# Side-chain replacements in a minibinder against a *Nonomuraea* I36 family protein

The target was a protein of peptidase inhibitor family I36 from *Nonomuraea*, or possibly one domain of it, and the binder was a helical minibinder of 94 residues.

Target sequence: MMRTFLVTASALTLLLGLAPAAQAANPPFCKGVKPCFLGGDVGVTWVNAAASSSAQGRKVAARLLRNAKAVHRKYGAPEWIDINVLKKGACWRKYGGITRKPSRACLYEHVERKLS

Starting binder sequence: QKFEELKKDLQAQIDNFVENLSELIKESPEKERETFFKLVEKLREIVEKAKNPEELVEELEKFKEDHKAEATTDLVEAIMNVVQFMINMAKPLA

Predicted structure:
Amino acid sequence: MMRTFLVTASALTLLLGLAPAAQAANPPFCKGVKPCFLGGDVGVTWVNAAASSSAQGRKVAARLLRNAKAVHRKYGAPEWIDINVLKKGACWRKYGGITRKPSRACLYEHVERKLS
Amino acid sequence: QKFEELKKDLQAQIDNFVENLSELIKESPEKERETFFKLVEKLREIVEKAKNPEELVEELEKFKEDHKAEATTDLVEAIMNVVQFMINMAKPLA
Repeated sequence: MMRTFLVTASALTLLLGLAPAAQAANPPFCKGVKPCFLGGDVGVTWVNAAASSSAQGRKVAARLLRNAKAVHRKYGAPEWIDINVLKKGACWRKYGGITRKPSRACLYEHVERKLS
Repeated sequence: QKFEELKKDLQAQIDNFVENLSELIKESPEKERETFFKLVEKLREIVEKAKNPEELVEELEKFKEDHKAEATTDLVEAIMNVVQFMINMAKPLA
């Protein structure tokens, strides 16, 4: 039963309310990026991702910016994006799901962009 | 049509969100994990049942208010951040 929490979540693996067809779809904002956490403040969308090096961080940030532009084109949102690419490991564990202002020592990249 | 696509994308983001937090979840006390999954399931139901963007925004704002006092842990704070992201995505369609 998929209700493991799951696990995976009830859902997760993938089978439950959303399961039949769409649960496997990549989230469009996070396409090609893992880990990828989306959060918000009123009027501000932010994305935290992780990388193992500065060079990978630049690639991850560029991919997230392309994804954000595509999502904005599709839905008209977000109008502003705040992208952080953190160092993998302790930095990601500490900040990844919690804040759009992680410690600078944990950042490979920080990009803010208006998407209008 | 576009709203139904948004709902599918939001469900996928919830799946991704839970996966990204798997280590934090495993390290958390059982009571915090139970609260987390209860709230995630309520969030999935809100997204599934919303009939239009206006209803989705209204129910997500209500979710934030109803559970504001529970946002004392990193797991519940992460949920609130995802909820605000969803509100930001749905408002232009409303």

The site centred on the target strands running from Phe37 to Trp46. Around them lay loops bearing Pro27, Lys34 and Ala77, a helix bearing Lys74 and Tyr75, and helical segments containing Trp92 and Ile98. The binder met this surface with helices 1 and 4.

All structures and binding effects described here were predicted by computation, and none was measured. Each design was compared with the template, meaning the best design up to that point.

## 1. Glu19→Val and Arg44→Met

The design combining Glu19→Val in helix 1 with Arg44→Met in helix 2 ranked about level with the starting binder. Glu19 had formed a salt bridge with target Lys34, whereas the valine lay against target Leu14. Position 44, previously without a lasting contact, reached target Val7, and binder Ile25 and Phe37 both met target Leu15. These nonpolar contacts with the target's N-terminal segment may have offset the lost charge pair, but they brought no net advantage. The starting binder remained the template.

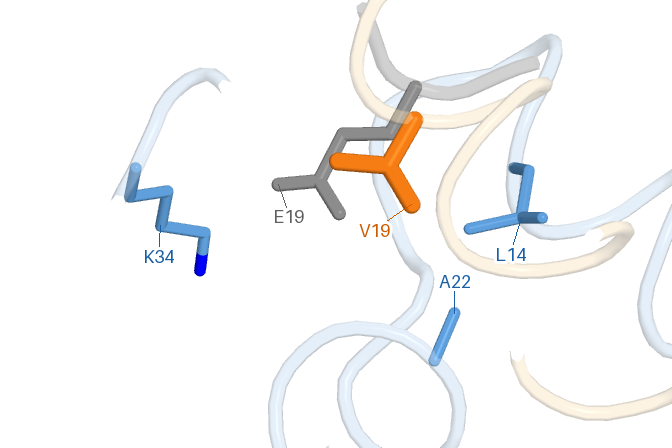
Glu19→Val near target Leu14, Ala22 and Lys34, with the old side chain in gray, the new one in orange and target residues in blue. Throughout, dashed lines are the polar contacts of just the one model drawn; the text goes by what most predictions agree on, which may be fewer bonds.

## 2. Asn20→Val

Asn20→Val, in helix 1, was predicted to improve binding. The asparagine had rested on target Pro35 and hydrogen-bonded to the backbone of target Cys36. Valine gave up both interactions and sat against target Trp92, while binder Asp9 added a contact with target Tyr75. A compact nonpolar side chain probably suited the neighbouring indole ring better than an amide, which is costly to remove from water. This design became the template.

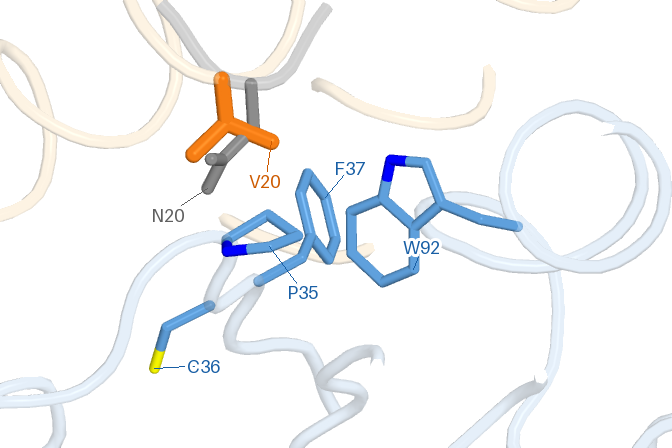
Asn20→Val with target Pro35, Cys36, Phe37 and Trp92.

## 3. Asp74→Trp and Asn81→His

Two replacements in helix 4, Asp74→Trp and Asn81→His, left predicted binding essentially unchanged. Tryptophan touched target Ile98, as the aspartate had. Histidine kept the contact with target Trp46 and the backbone-to-backbone hydrogen bond with Gly40, but lost the asparagine's contact with Phe37. It also exchanged hydrogen bonds to the target backbone at Gly97 and Ile98 for new ones to Gly40 and Asp41. One set of polar interactions may have substituted for the other. Neither replacement was kept.

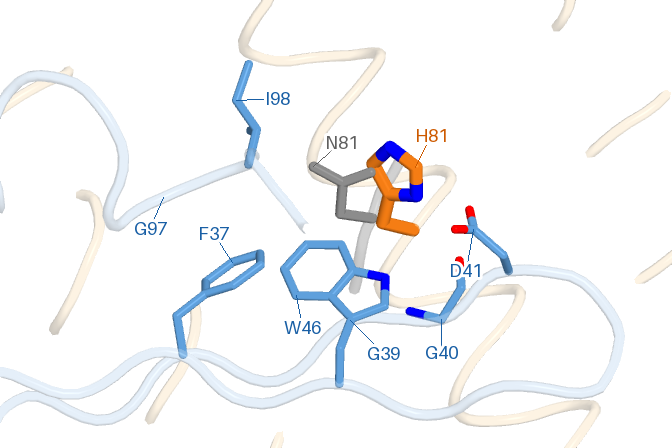
Asn81→His among target Phe37, Gly40, Asp41, Trp46, Gly97 and Ile98.

## 4. Gln13→Ala and Glu77→Lys

With Gln13→Ala in helix 1 and Glu77→Lys in helix 4, the design ranked better than the template. Gln13 had pressed against target Pro27 and Leu38, which alanine only grazed. Glu77 had contacted target Ile98, and lysine found no consistent partner. Binder Val20, however, gained a contact with target Phe37.

Withdrawing polar groups from nonpolar surfaces may have let the binder settle more favourably, although the contribution of each replacement could not be separated. Both were carried forward alongside Val20.

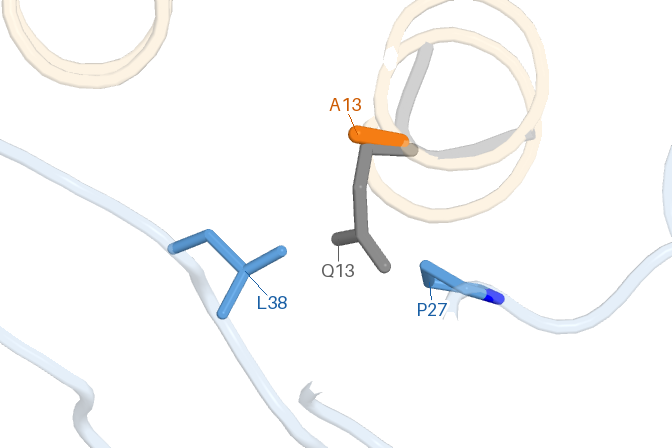
Gln13→Ala beside target Pro27 and Leu38, with the previous binder superimposed on the new pose.

## 5. Ala13→Ser and Glu30→Met

Pairing Ala13→Ser with Glu30→Met made no appreciable difference to the ranking. Serine, like alanine, made only marginal contact with target Pro27 and Leu38, so the added hydroxyl appeared to have little to interact with. Position 30, in helix 2, had no stable contact with the target as either glutamate or methionine. The template was retained.

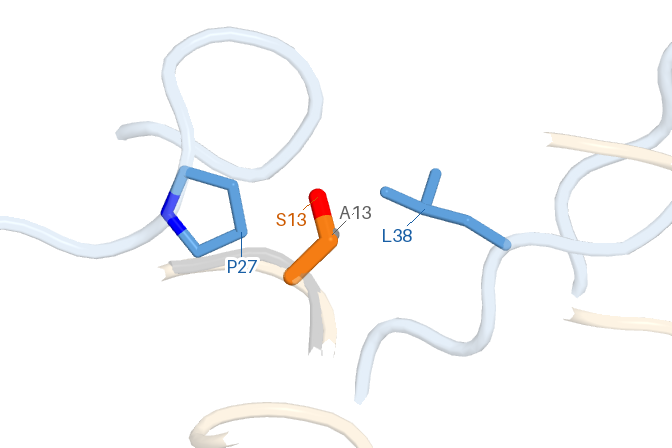
Ala13→Ser facing target Pro27 and Leu38.

## 6. Asn88→Thr and Met89→Val

Together, the adjacent helix 4 replacements Asn88→Thr and Met89→Val were predicted to impair binding. Asn88 had hydrogen-bonded to target Thr45 and to the backbone of Asp41 and Val44, whereas threonine simply leaned on target Pro78. Met89 had spanned target Val71, Tyr75 and Ala77, of which valine reached only Tyr75. Further along the helix, binder Asn81 lost its hydrogen bonds to target Gly97 and Ile98.

Both new side chains are short and β-branched, a shape that limits reach and is less favourable in a helix. The combined losses plausibly caused the decline, but neither replacement could be blamed alone. Both were discarded.

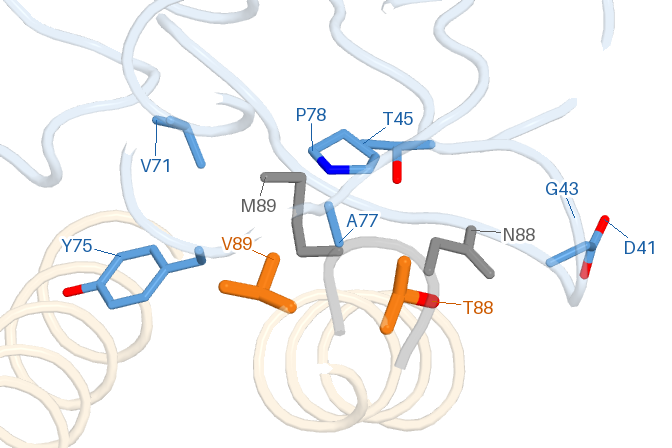
Asn88→Thr and Met89→Val with target Asp41, Thr45, Val71, Tyr75, Ala77 and Pro78.

## 7. Glu5→Asp

Glu5→Asp, near the start of helix 1, ranked on a par with the template. The shorter acid preserved the salt bridge with target Lys74 and the backbone hydrogen bond to target Tyr75, and it now also lay against that tyrosine. Binder Asp9 lost its own salt bridge with Lys74. Either acid at position 5 seemed able to pair with the target lysine, and Glu5 stayed in place.

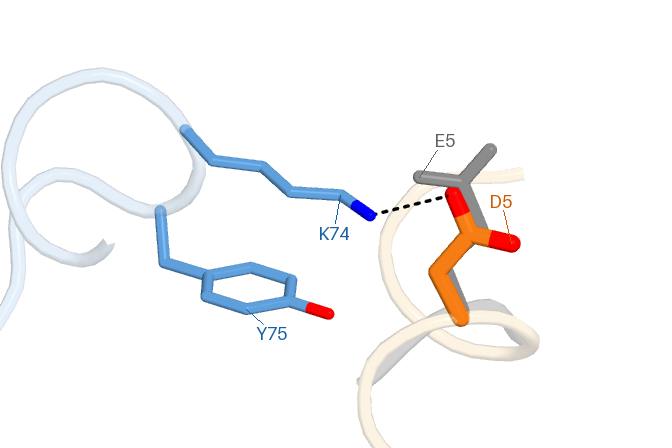
Glu5→Asp next to target Lys74 and Tyr75.

## 8. Asn81→Phe and Phe85→Trp

The design carrying Asn81→Phe and Phe85→Trp, a turn apart in helix 4, ranked worse. Phe81 retained the backbone hydrogen bond with target Gly40 and the contact with Trp46. It lost target Phe37 and the hydrogen bonds to Gly97 and Ile98 and, unlike histidine in design 3, offered no polar bonds in exchange. Trp85 still covered target Leu38, Gly39 and Thr45 but no longer met Phe29, and binder Asn88 lost its hydrogen bond to Thr45.

The larger rings may have fitted poorly over the target's central strands, or left backbone groups without partners. The pair was not adopted.

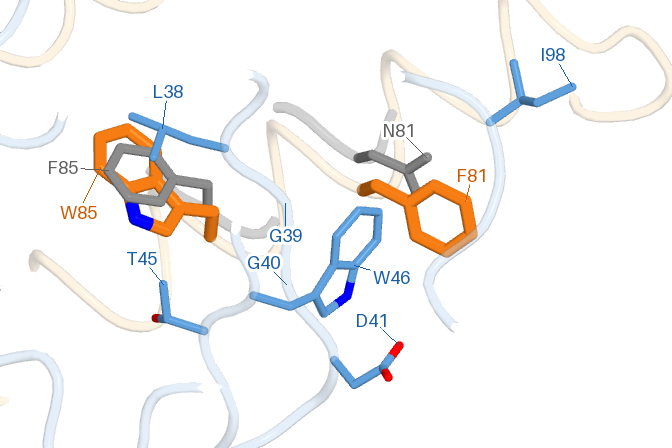
Asn81→Phe and Phe85→Trp with target Leu38, Gly39, Gly40, Thr45, Trp46 and Ile98.

## 9. Leu6→Ile

Predicted binding was about the same after Leu6→Ile in helix 1. Both isomers rested against target Tyr75 and hydrogen-bonded to it through the binder backbone, an interaction that needs no particular side chain. Binder Lys2 and Met89 ceased to pack against Tyr75, while Met89 picked up target Pro78. These shifts apparently mattered little overall, and the template kept its leucine.

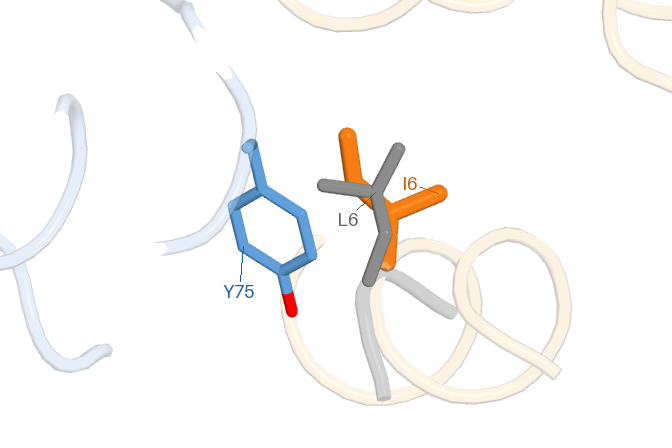
Leu6→Ile alongside target Tyr75.

## 10. Phe17→Met

Introducing Phe17→Met in helix 1 gave a design that ranked better. The phenylalanine had lain against target Phe37, which methionine only brushed, and the sole contact gained was between binder Met89 and target Pro78. The contacts did not readily explain the improvement. One possibility was that a slimmer, more flexible side chain eased crowding around target Phe37, which binder Val20, Ala78, Asn81 and Val82 also approached. Met17 joined Ala13, Val20 and Lys77 in the template.

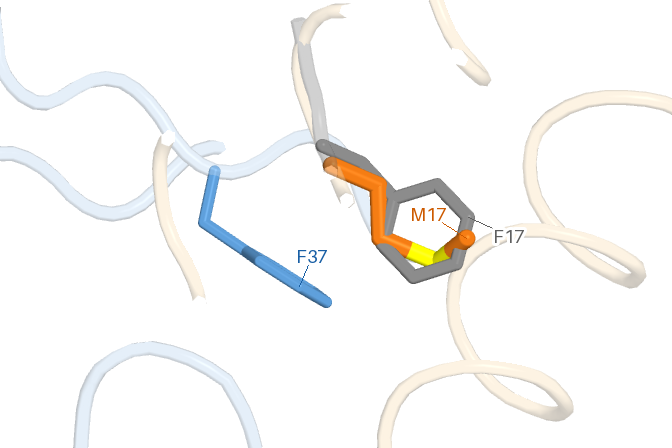
Phe17→Met beside target Phe37.

## 11. Pro92→Met

Pro92→Met, at the end of helix 4, was predicted neither to improve nor to impair binding. Proline had touched only target Ala77, and the longer methionine extended to Gly76 and Glu79 as well. Meanwhile, packing was lost between binder Lys2 and target Tyr75, and between binder Met89 and target Pro78. Extra coverage of this peripheral loop seemed to bring no net benefit, so Pro92 remained.

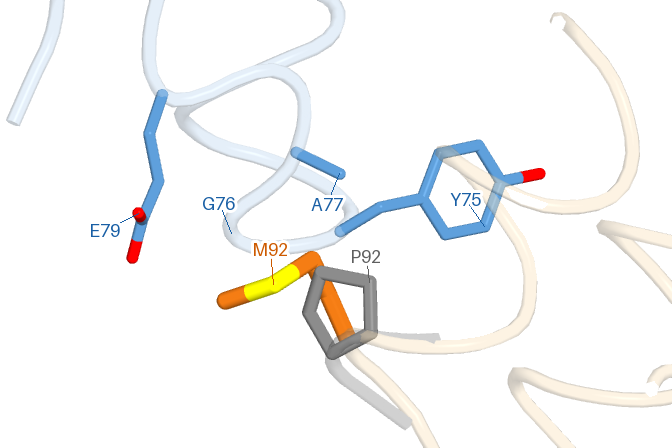
Pro92→Met with target Tyr75, Gly76, Ala77 and Glu79.

## 12. Ala13→Ser

Made alone on the Met17 template, Ala13→Ser left the ranking about where it was. Both side chains stopped at the fringe of target Pro27 and Leu38. In agreement with design 5, this suggested that position 13 accepted a small residue with or without a hydroxyl. Alanine was retained.

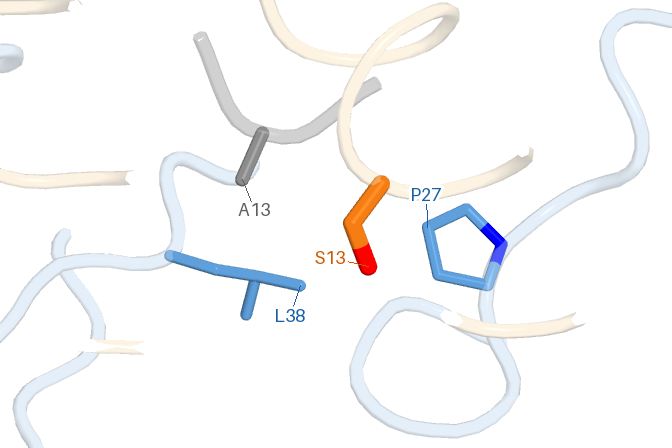
Ala13→Ser near target Pro27 and Leu38.

## 13. Met17→Ile and Ala78→Glu

The combination of Met17→Ile in helix 1 and Ala78→Glu in helix 4 was predicted to impair binding. Isoleucine lost even the light contact that methionine had made with target Phe37. Where Ala78 had touched only Phe37, glutamate also reached target Gly97 and Thr99 and formed hydrogen bonds with Ile98 and Thr99. Binder Asp74 left target Ile98 for a salt bridge with Arg100, and binder Asn81 no longer packed against target Phe37 or Trp46.

The new polar bonds may not have repaid the cost of placing a charge against an aromatic surface and disturbing Asn81. A contribution from Ile17 could not be excluded, and neither replacement was carried forward.

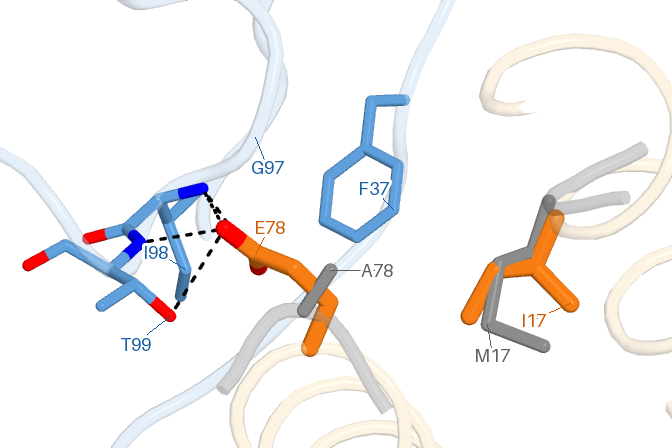
Ala78→Glu and Met17→Ile with target Phe37, Gly97, Ile98 and Thr99.

## 14. His67→Tyr

His67→Tyr ranked much like the template. The position lay in helix 3, away from the binding face, and neither ring engaged the target consistently. Binder Met89 lost its contact with target Pro78 at no evident cost, which suggested that this contact was of minor importance. The template was unchanged.

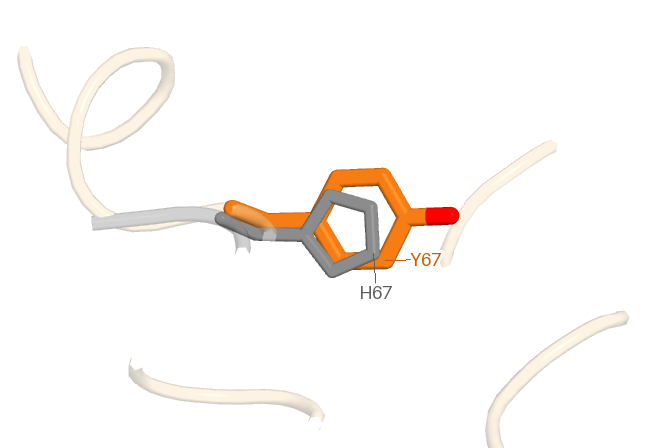
His67→Tyr, with no target residue near enough to be shown.

## 15. Asn88→Glu

The helix 4 replacement Asn88→Glu had a neutral effect on predicted binding. Glutamate gave up the hydrogen bonds to target Asp41, Val44 and Thr45, settling instead against Val42 and Gly43 and bonding to the Gly43 backbone. Binder Met89 lost target Val71 and Tyr75, binder Asp9 lost its salt bridge with target Lys74, and binder Pro92 gained target Gly76.

The turn between the target strands thus appeared to accept more than one hydrogen-bonding arrangement. Because similar losses had accompanied the decline in design 6, lost contacts at positions 88 and 89 were probably not its whole explanation. Asn88 was kept.

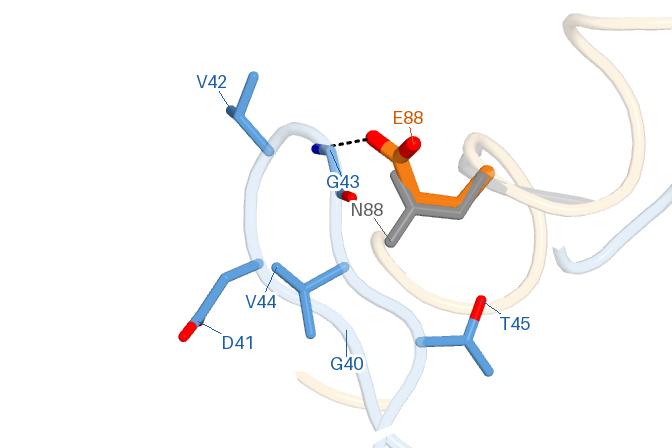
Asn88→Glu beside the target segment from Gly40 to Thr45.

## 16. Glu23→Asp

No meaningful change in rank followed Glu23→Asp in helix 1. Neither acid held a persistent contact with the target, so shortening the side chain while preserving its charge presumably had little bearing on the interface. The replacement was not retained.

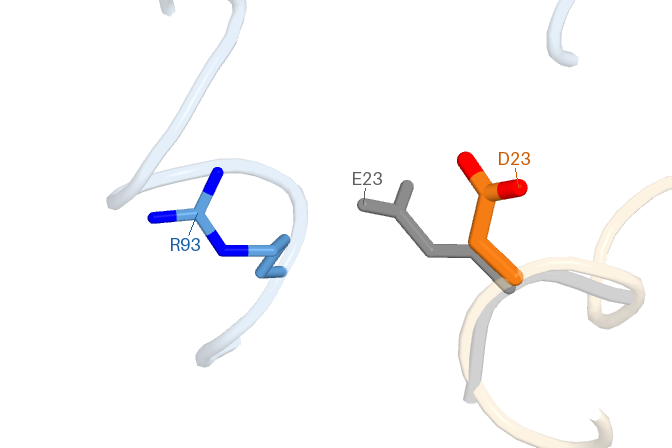
Glu23→Asp with target Arg93.

## The final design

Design 10 was the best overall and ranked far better than the starting binder. It carried Gln13→Ala, Phe17→Met, Asn20→Val and Glu77→Lys, and its interface was predicted with confidence.

Final binder sequence: QKFEELKKDLQAAIDNMVEVLSELIKESPEKERETFFKLVEKLREIVEKAKNPEELVEELEKFKEDHKAEATTDLVKAIMNVVQFMINMAKPLA

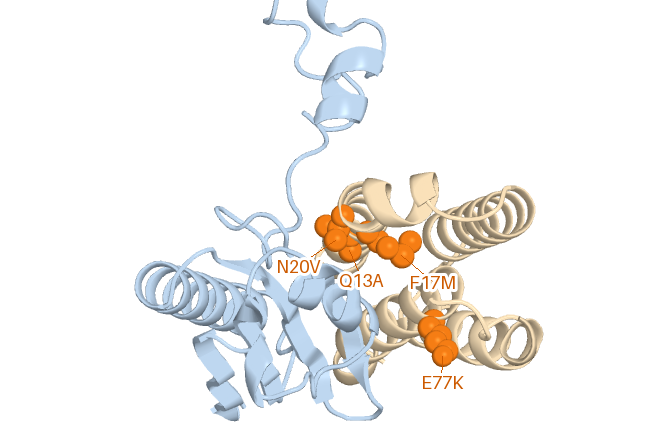
The final complex, with the target in pale blue, the binder in pale orange and side chains that differ from the start as orange spheres.

## What the predictions favoured

Binder helix 4 carried much of the modelled interface. The predictions favoured small or medium nonpolar residues at positions 78 and 82 against target Phe37, phenylalanine at 85 over the central strands, and methionine at 89 beside target Val71 and Tyr75. Positions 81 and 88 suited polar side chains able to reach the target backbone. Asparagine served at both, and designs with His81 or Glu88 ranked comparably.

On helix 1, acids at positions 5 and 9 paired with target Lys74, and an aliphatic residue at 6 met target Tyr75. The better-ranked designs had a small residue at 13 (introduced together with Lys77), methionine rather than phenylalanine at 17, and valine at 20 against target Phe37 and Trp92. Replacements at the rim or away from the site generally made little difference.

The predictions disfavoured three paired changes: larger aromatics at 81 and 85, short β-branched residues at 88 and 89, and glutamate at 78 with isoleucine at 17. Overall, they favoured modestly sized nonpolar side chains around target Phe37, flanked by hydrogen bonds to the target backbone, over simply adding bulk or contacts.